Interviewer: The target is a STAS domain-containing protein from Geobacteraceae: MTEIVFVNDNHITFQGSCSREEAAELHRALVCRLTELVERKAEQAELDLRQVDRIDACGCQLLALFLEDLRRHGITPAACQLGPELAAQVSLLGFSETFSVLPSL

The starting binder is a nanobody, numbered sequentially along its chain: QVQLQESGGGLVQSGGSLRLSCAASRNISDFNIMGWYRQAPGNQRELVASITTQDRTRYVDSVKGRFTISRDIAENTVYLQMNSLNPEDTAVYYCKGIIISLGSSEEYWGKGTQVTVSS

Structure prediction before any mutation:
């Protein structure tokens, strides 16, 4: 089960698994957070995935869509923090560019 | 396909009240954000109030305490209760709905309803 927690309005923390089995819950959580950020007219958002232990292509695609949607609404993904094992998984799946928001702060 | 239809505008004396309604052609639970905007002559359209699917509300400072946004899912309608109206509230009021989906989002506007507050 993936939980998303807002800290200081624009900080989104993920934990657990971002995989096909959690896709419906992740999708709903991402839409909920996007809705809040759009309603507040946020200028930036930060993603913290350091507590995520597993990801697959489905999870990567959902997060890629979320990052693209942030940009479409004028919300800059200021940081996308991955743990070293997740970064390796993301790279093997071919999604390294999707999560490469540093050092563009 | 998706239509928003405002009603309840009109002429009212200063200090009076009006309730605006926005009926939707589809389930209002589908809109992640619904809201009311207004445009006075010579001004840009501005947000007045918004409400999310989680019933979180937001108001522009000039209407706080006087206006209340609400929704009735059974009647498929969003309301703006406007109390203690003053002439500066005179404007065309527009209903807006936003459907947010990953990979796309869609904005819908009503045609507007005139609110005129006489002194």

Designer: Every structure and binding outcome here is a prediction from modeled complexes, not a measurement.

Interviewer: The binder's R58, in CDR2, rests against the target's E39 and hydrogen-bonds to its backbone. Would ordering R58K give me a better binder?

Designer: No, a worse one is predicted. Lysine only grazes the target's E39 and R40, and the hydrogen bond disappears. The charge is unchanged, so arginine's broad, flat tip probably matters. The starting design remains the current lead.

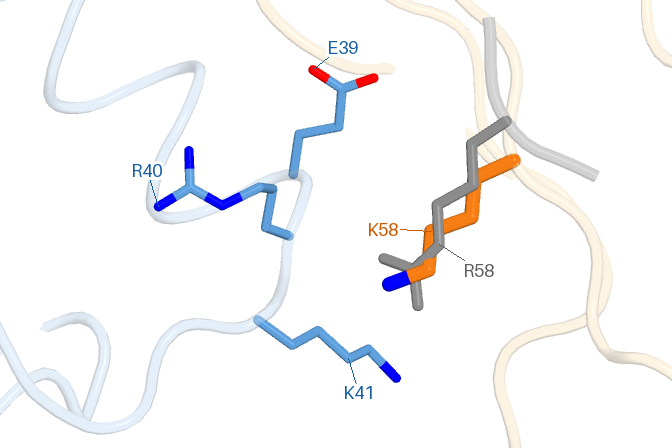
R58K near target E39, R40 and K41, with the old side chain gray, the new one orange and target residues blue. Dashes in these pictures mark polar contacts in a single prediction; the description keeps to bonds found in a majority of the models.

Interviewer: R56 in CDR2 forms a salt bridge with the target's E36, and S105 in CDR3 hydrogen-bonds to its H73. What would you expect from R56S with S105Y?

Designer: Expect stronger binding, probably, so this becomes the current lead. The salt bridge goes, and Y105 lies against H73. The binder's T52, Q54 and S101 gain contacts with target T35, C32 and H27 respectively, while its I33 and I100 lose V38. The loops may settle more favorably, but neither edit can take the credit alone.

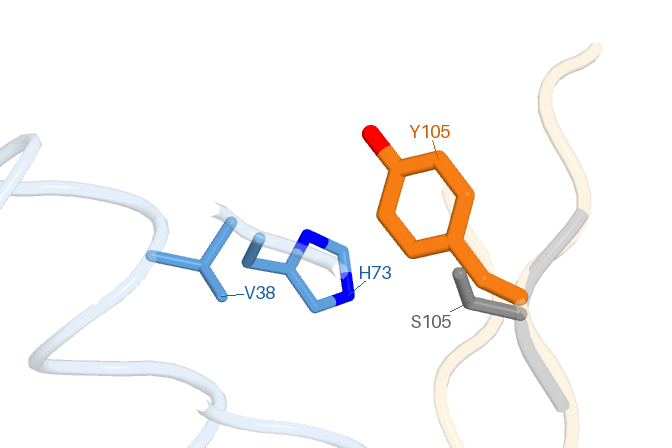
S105Y with target V38 and H73.

Interviewer: T57 in CDR2 just brushes the target's E39, while Y105 leans on H73. If T57R and Y105K were made, would binding suffer?

Designer: Yes, predicted binding suffers badly, and the lead stands. R57 finds no lasting partner, K105 hardly reaches H73, and the binder's R58 stops packing against E39. The added positive charges seem to buy nothing, though either edit could be responsible.

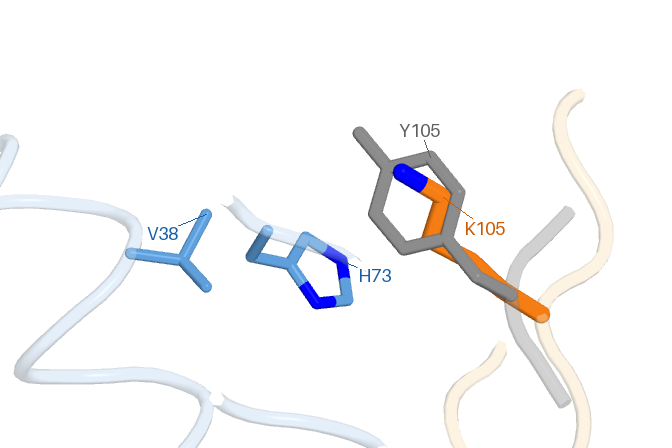
Y105K with target V38 and H73.

Interviewer: L102 in CDR3 nestles among the target's H27, L30, V31, L62, L65 and F66. Give me a call on L102I: keep, cut, or indifferent?

Designer: Cut; predicted binding worsens. Isoleucine touches the same residues and even adds a backbone hydrogen bond to H27, so the contacts don't explain the loss. Perhaps branching closer to the backbone fits this hydrophobic pocket less comfortably.

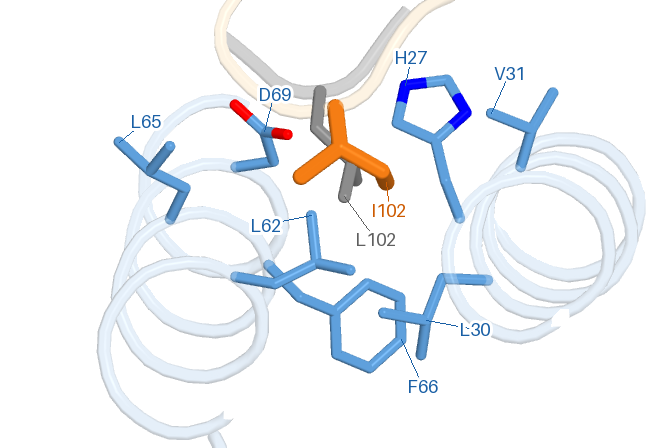
L102I among target H27, L30, V31, L62, L65 and F66.

Interviewer: T52 in CDR2 sits against the target's T35 and E39, and Y105 against H73. Is T52R with Y105M likely to make the binder stickier?

Designer: No, likely far less sticky, so neither edit stays. The model cannot place this binder reliably. Arginine might seem suited to the nearby glutamates, but it may be too long for threonine's space. The methionine's share is unknown.

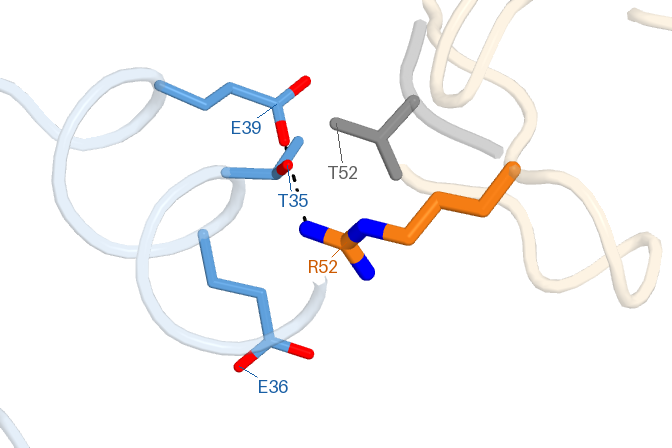
T52R with target T35, E36 and E39.

Interviewer: I33 in CDR1 touches the target's T35 and E39, and I100 in CDR3 touches L34 and T35. How do I33K and I100Q alter recognition?

Designer: Predicted recognition worsens sharply, with no dependable binding position, and both are dropped. Each puts a polar group where a hydrocarbon side chain covered the target's helix. Shielding those groups from water is probably costly, though the effects can't be separated.

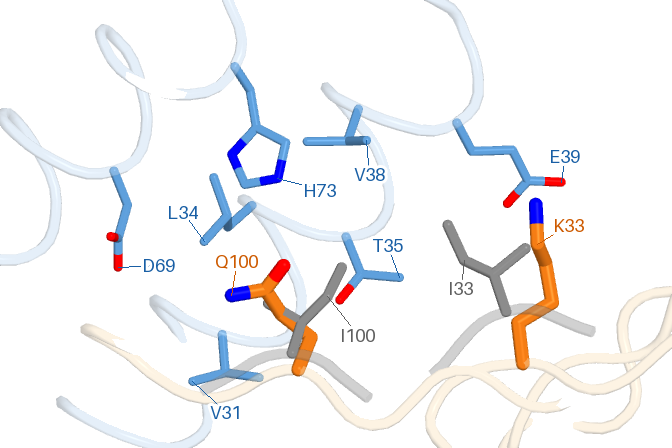
I100Q and I33K with target L34, T35, V38 and E39.

Interviewer: Q54 in CDR2 contacts the target's C32. In the current lead, R58 has packing, a backbone hydrogen bond and a salt bridge with E39, and sits near the target's like-charged K41. Would Q54F with R58K give me a better binder?

Designer: No, the prediction is a worse binder, and the lead stays. F54 still contacts C32, but K58 keeps only the packing against E39. That echoes R58K alone, so lysine is a plausible culprit, while phenylalanine's effect is unclear.

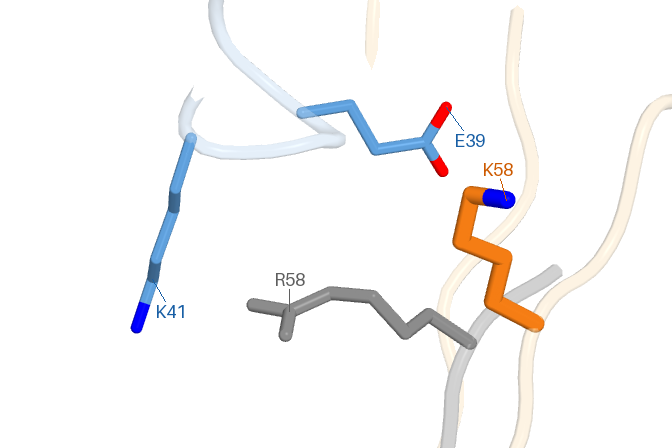
R58K with target E39 and K41.

Interviewer: G103 in CDR3 hydrogen-bonds through its backbone to the target's D69, and Y105 rests on H73. What would you expect from G103L with Y105H?

Designer: Expect much weaker binding, likely, so both are set aside. No trustworthy complex emerges. Glycine allows close approaches and backbone angles that leucine does not, which may matter beside the pocket, although histidine could also contribute.

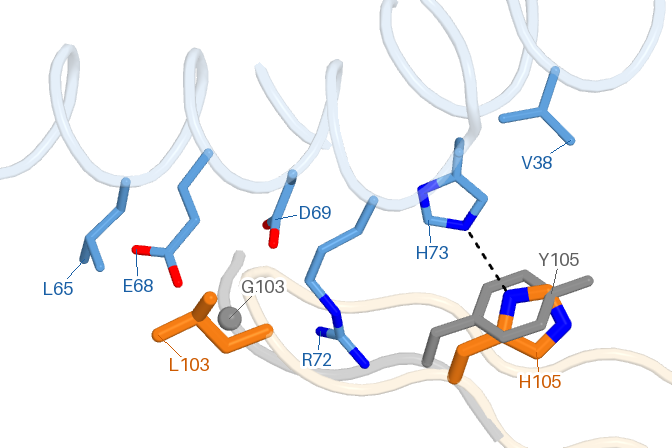
G103L and Y105H with target L65, D69, R72 and H73.

Interviewer: I100 lies on the target's L34 and T35. If I100L alone were made, would binding suffer?

Designer: No, predicted binding actually improves, making this the current lead. Leucine covers the same residues, while in CDR2, T52 now packs against the target's E36 and S56 hydrogen-bonds to it. Moving the branch outward may let the binder seat better along the helix.

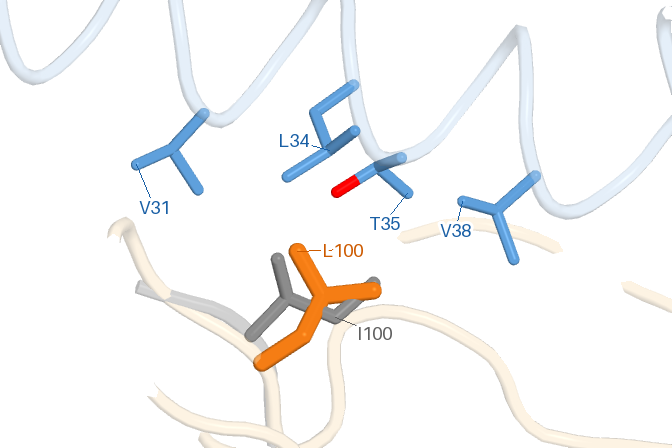
I100L with target V31, L34, T35 and V38.

Interviewer: S50 in CDR2 hydrogen-bonds to the target's E39. Keep, cut, or indifferent on S50R?

Designer: Cut; predicted binding is far worse, and the binder's placement becomes uncertain. A salt bridge looks possible on paper, but serine already reaches E39, so the much longer arginine probably crowds the site.

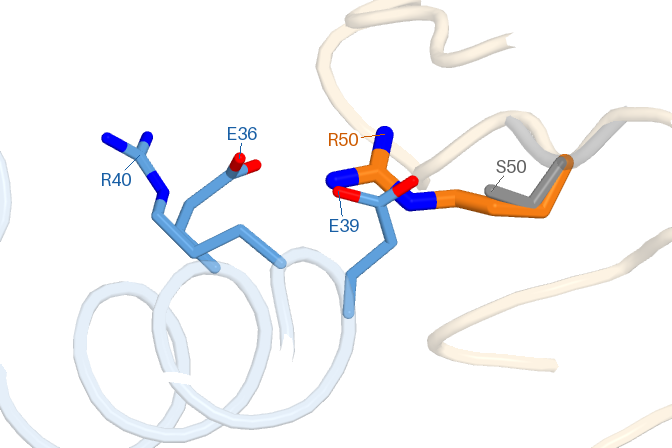
S50R laid onto the earlier design's pose, with target E36, E39 and R40.

Interviewer: With G103 bonded to the target's D69 and Y105 against H73, is G103S plus Y105E likely to make the binder stickier?

Designer: No, likely much less sticky, so the lead holds. S103 keeps the backbone bond to D69, and E105 hydrogen-bonds to H73, so the contacts offer little explanation. Even a small side chain at 103 might strain the loop, or glutamate might be unwelcome near the acidic D69.

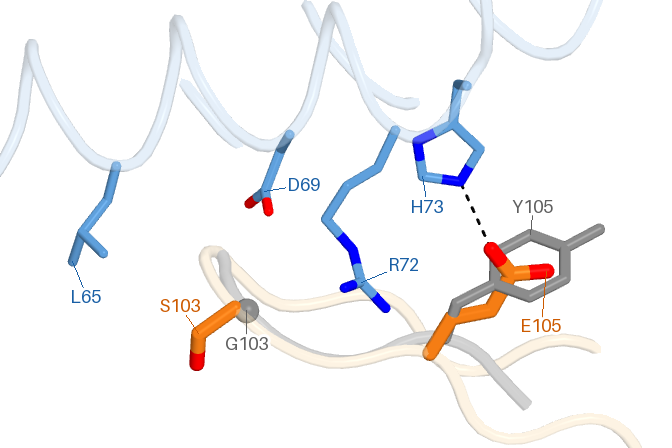
G103S and Y105E with target L65, D69, R72 and H73.

Interviewer: F31 in CDR1 has no persistent contact with the target, while Y105 still meets H73. How do F31I and Y105S alter recognition?

Designer: Predicted recognition improves, and this becomes the current lead. I31 also makes no lasting contact, and the restored S105 only skims H73. The binder's R58 loses its salt bridge to E39 and gains a bond through the backbone, while L102 picks up contact with target L62. The benefit may be indirect and belongs to the pair, but tyrosine at 105 is evidently dispensable here.

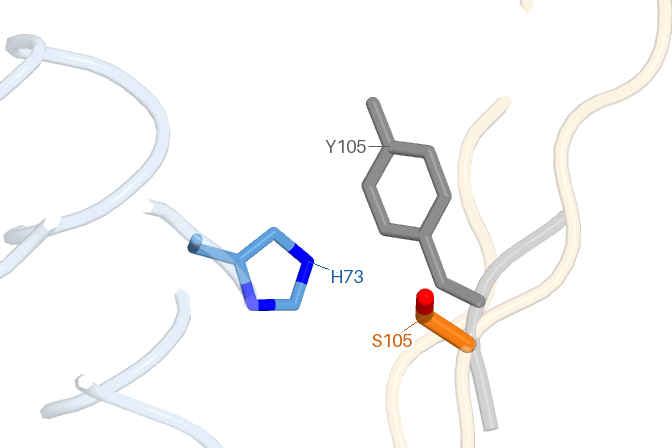
Y105S with target H73.

Interviewer: T52 now touches the target's T35, E36 and E39, hydrogen-bonding to E36, and L100 covers L34 and T35. Would T52V with L100V give me a better binder?

Designer: No, a far worse one is predicted, without a credible docked position, so neither is kept. Valine mimics threonine's shape but lacks its hydroxyl, and at 100 it has less reach than leucine. Either loss could loosen the hold on the helix.

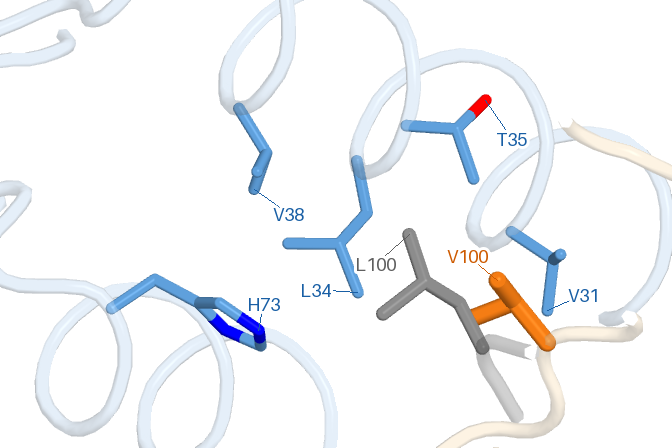
L100V with target V31, L34, T35 and V38.

Interviewer: What would you expect from L100D, at that same contact with the target's L34 and T35?

Designer: Expect much weaker binding, likely, so leucine stays. The model finds no convincing arrangement. Aspartate is shorter and charged, and this largely hydrophobic patch probably cannot repay the cost of stripping away its water.

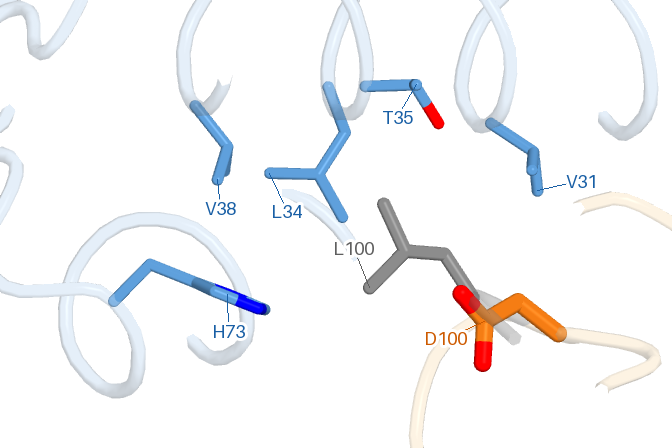
L100D with target V31, L34, T35 and V38.

Interviewer: L102 occupies the target's pocket around L30, V31, L62, L65 and F66. If L102R were made, would binding suffer?

Designer: Yes, severely in the prediction, which no longer settles on a bound position. Arginine would bring a long, charged side chain into greasy surroundings. Since isoleucine also fell short, the pocket appears to select for both hydrophobicity and shape. Leucine stays.

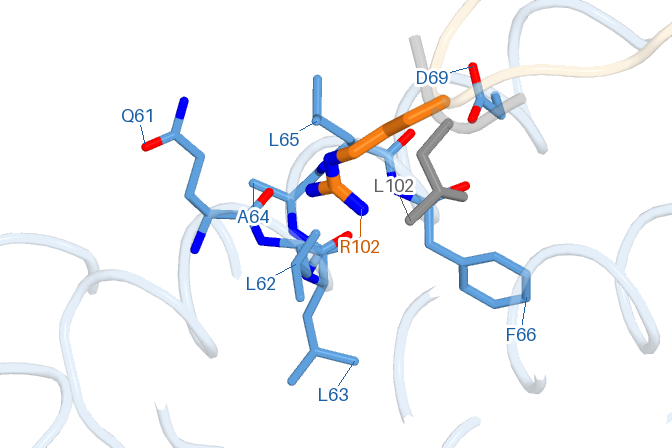
L102R laid onto the earlier design's pose, with target L62, L65, F66 and D69.

Interviewer: Q54 now touches the target's C32 and hydrogen-bonds to E36, while R58 bonds through its backbone to E39 and lies against K41. Your call on Q54L with R58Y?

Designer: Cut; predicted binding worsens greatly. L54 keeps C32 but loses E36, and Y58 retains only the backbone bond. The binder's S105 gains a hydrogen bond to H73, but its T52 loses the one to E36, and its N32 lets go of T35. The thinner polar network is a likely cause, though the edits can't be disentangled.

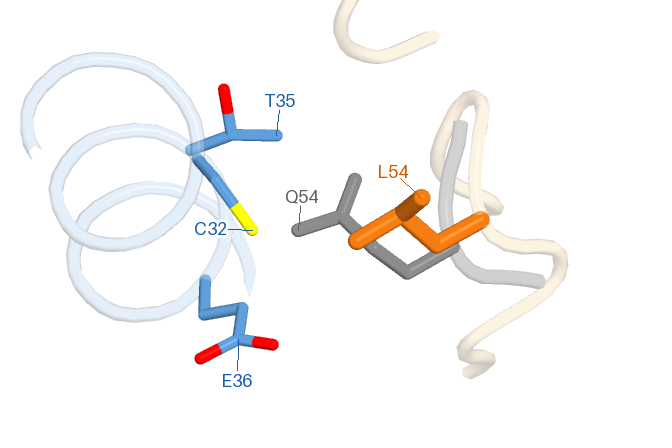
Q54L with target C32, T35 and E36.

Interviewer: L100 sits on the target's L34 and T35, and S105 is just within reach of H73. Is L100D with S105Y likely to make the binder stickier?

Designer: No, likely far less sticky, with no reliable complex. L100D alone behaved similarly, so aspartate is probably enough to explain it, and tyrosine offers no rescue.

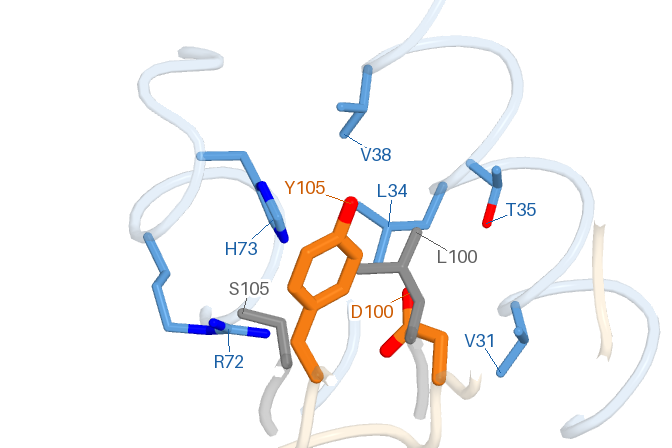
L100D and S105Y with target L34, T35, R72 and H73.

Interviewer: Which design comes out best overall?

Designer: The current lead, carrying F31I, R56S and I100L, with position 105 back to serine. Its modeled interface is confident, and its predicted binding is far better than the start's. Its sequence is: QVQLQESGGGLVQSGGSLRLSCAASRNISDINIMGWYRQAPGNQRELVASITTQDSTRYVDSVKGRFTISRDIAENTVYLQMNSLNPEDTAVYYCKGIILSLGSSEEYWGKGTQVTVSS

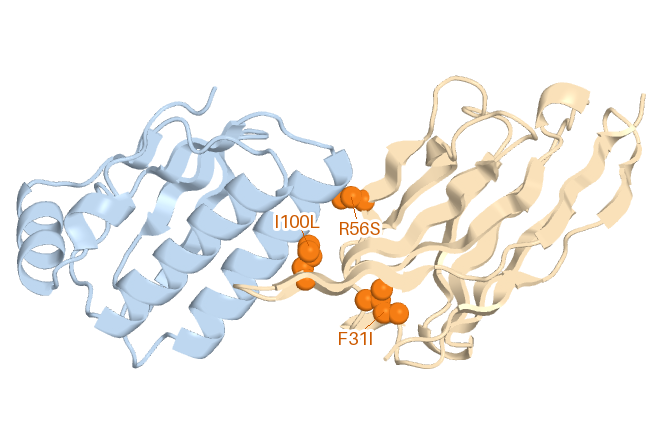
The final complex, with the target pale blue, the binder pale orange and side chains that differ from the start as orange spheres.

Interviewer: So what does this target want from a binder?

Designer: The predictions favor hydrophobic side chains of the right shape in CDR3: leucine at 102 in the pocket lined by target H27, L30, V31, L62, L65 and F66, and leucine at 100 over L34 and T35. Beside them, glycine at 103 bonds through its backbone to D69. In CDR1, the best design has I33 covering target T35, V38 and E39, and N32 hydrogen-bonding to T35.

Around the target's E36 and E39, they favor neutral hydrogen-bonding residues in CDR2, namely S50, T52, Q54 and S56, along with arginine rather than lysine at 58. The support for positions 33, 52, 54, 56 and 103 comes only from paired edits, so it is less certain.

They argue against charge at 100 or 102, against isoleucine in place of either leucine, and against arginine at 50 and perhaps 52. An acidic neighbor on the target is not reason enough to add a long positive side chain where a small polar one already fits.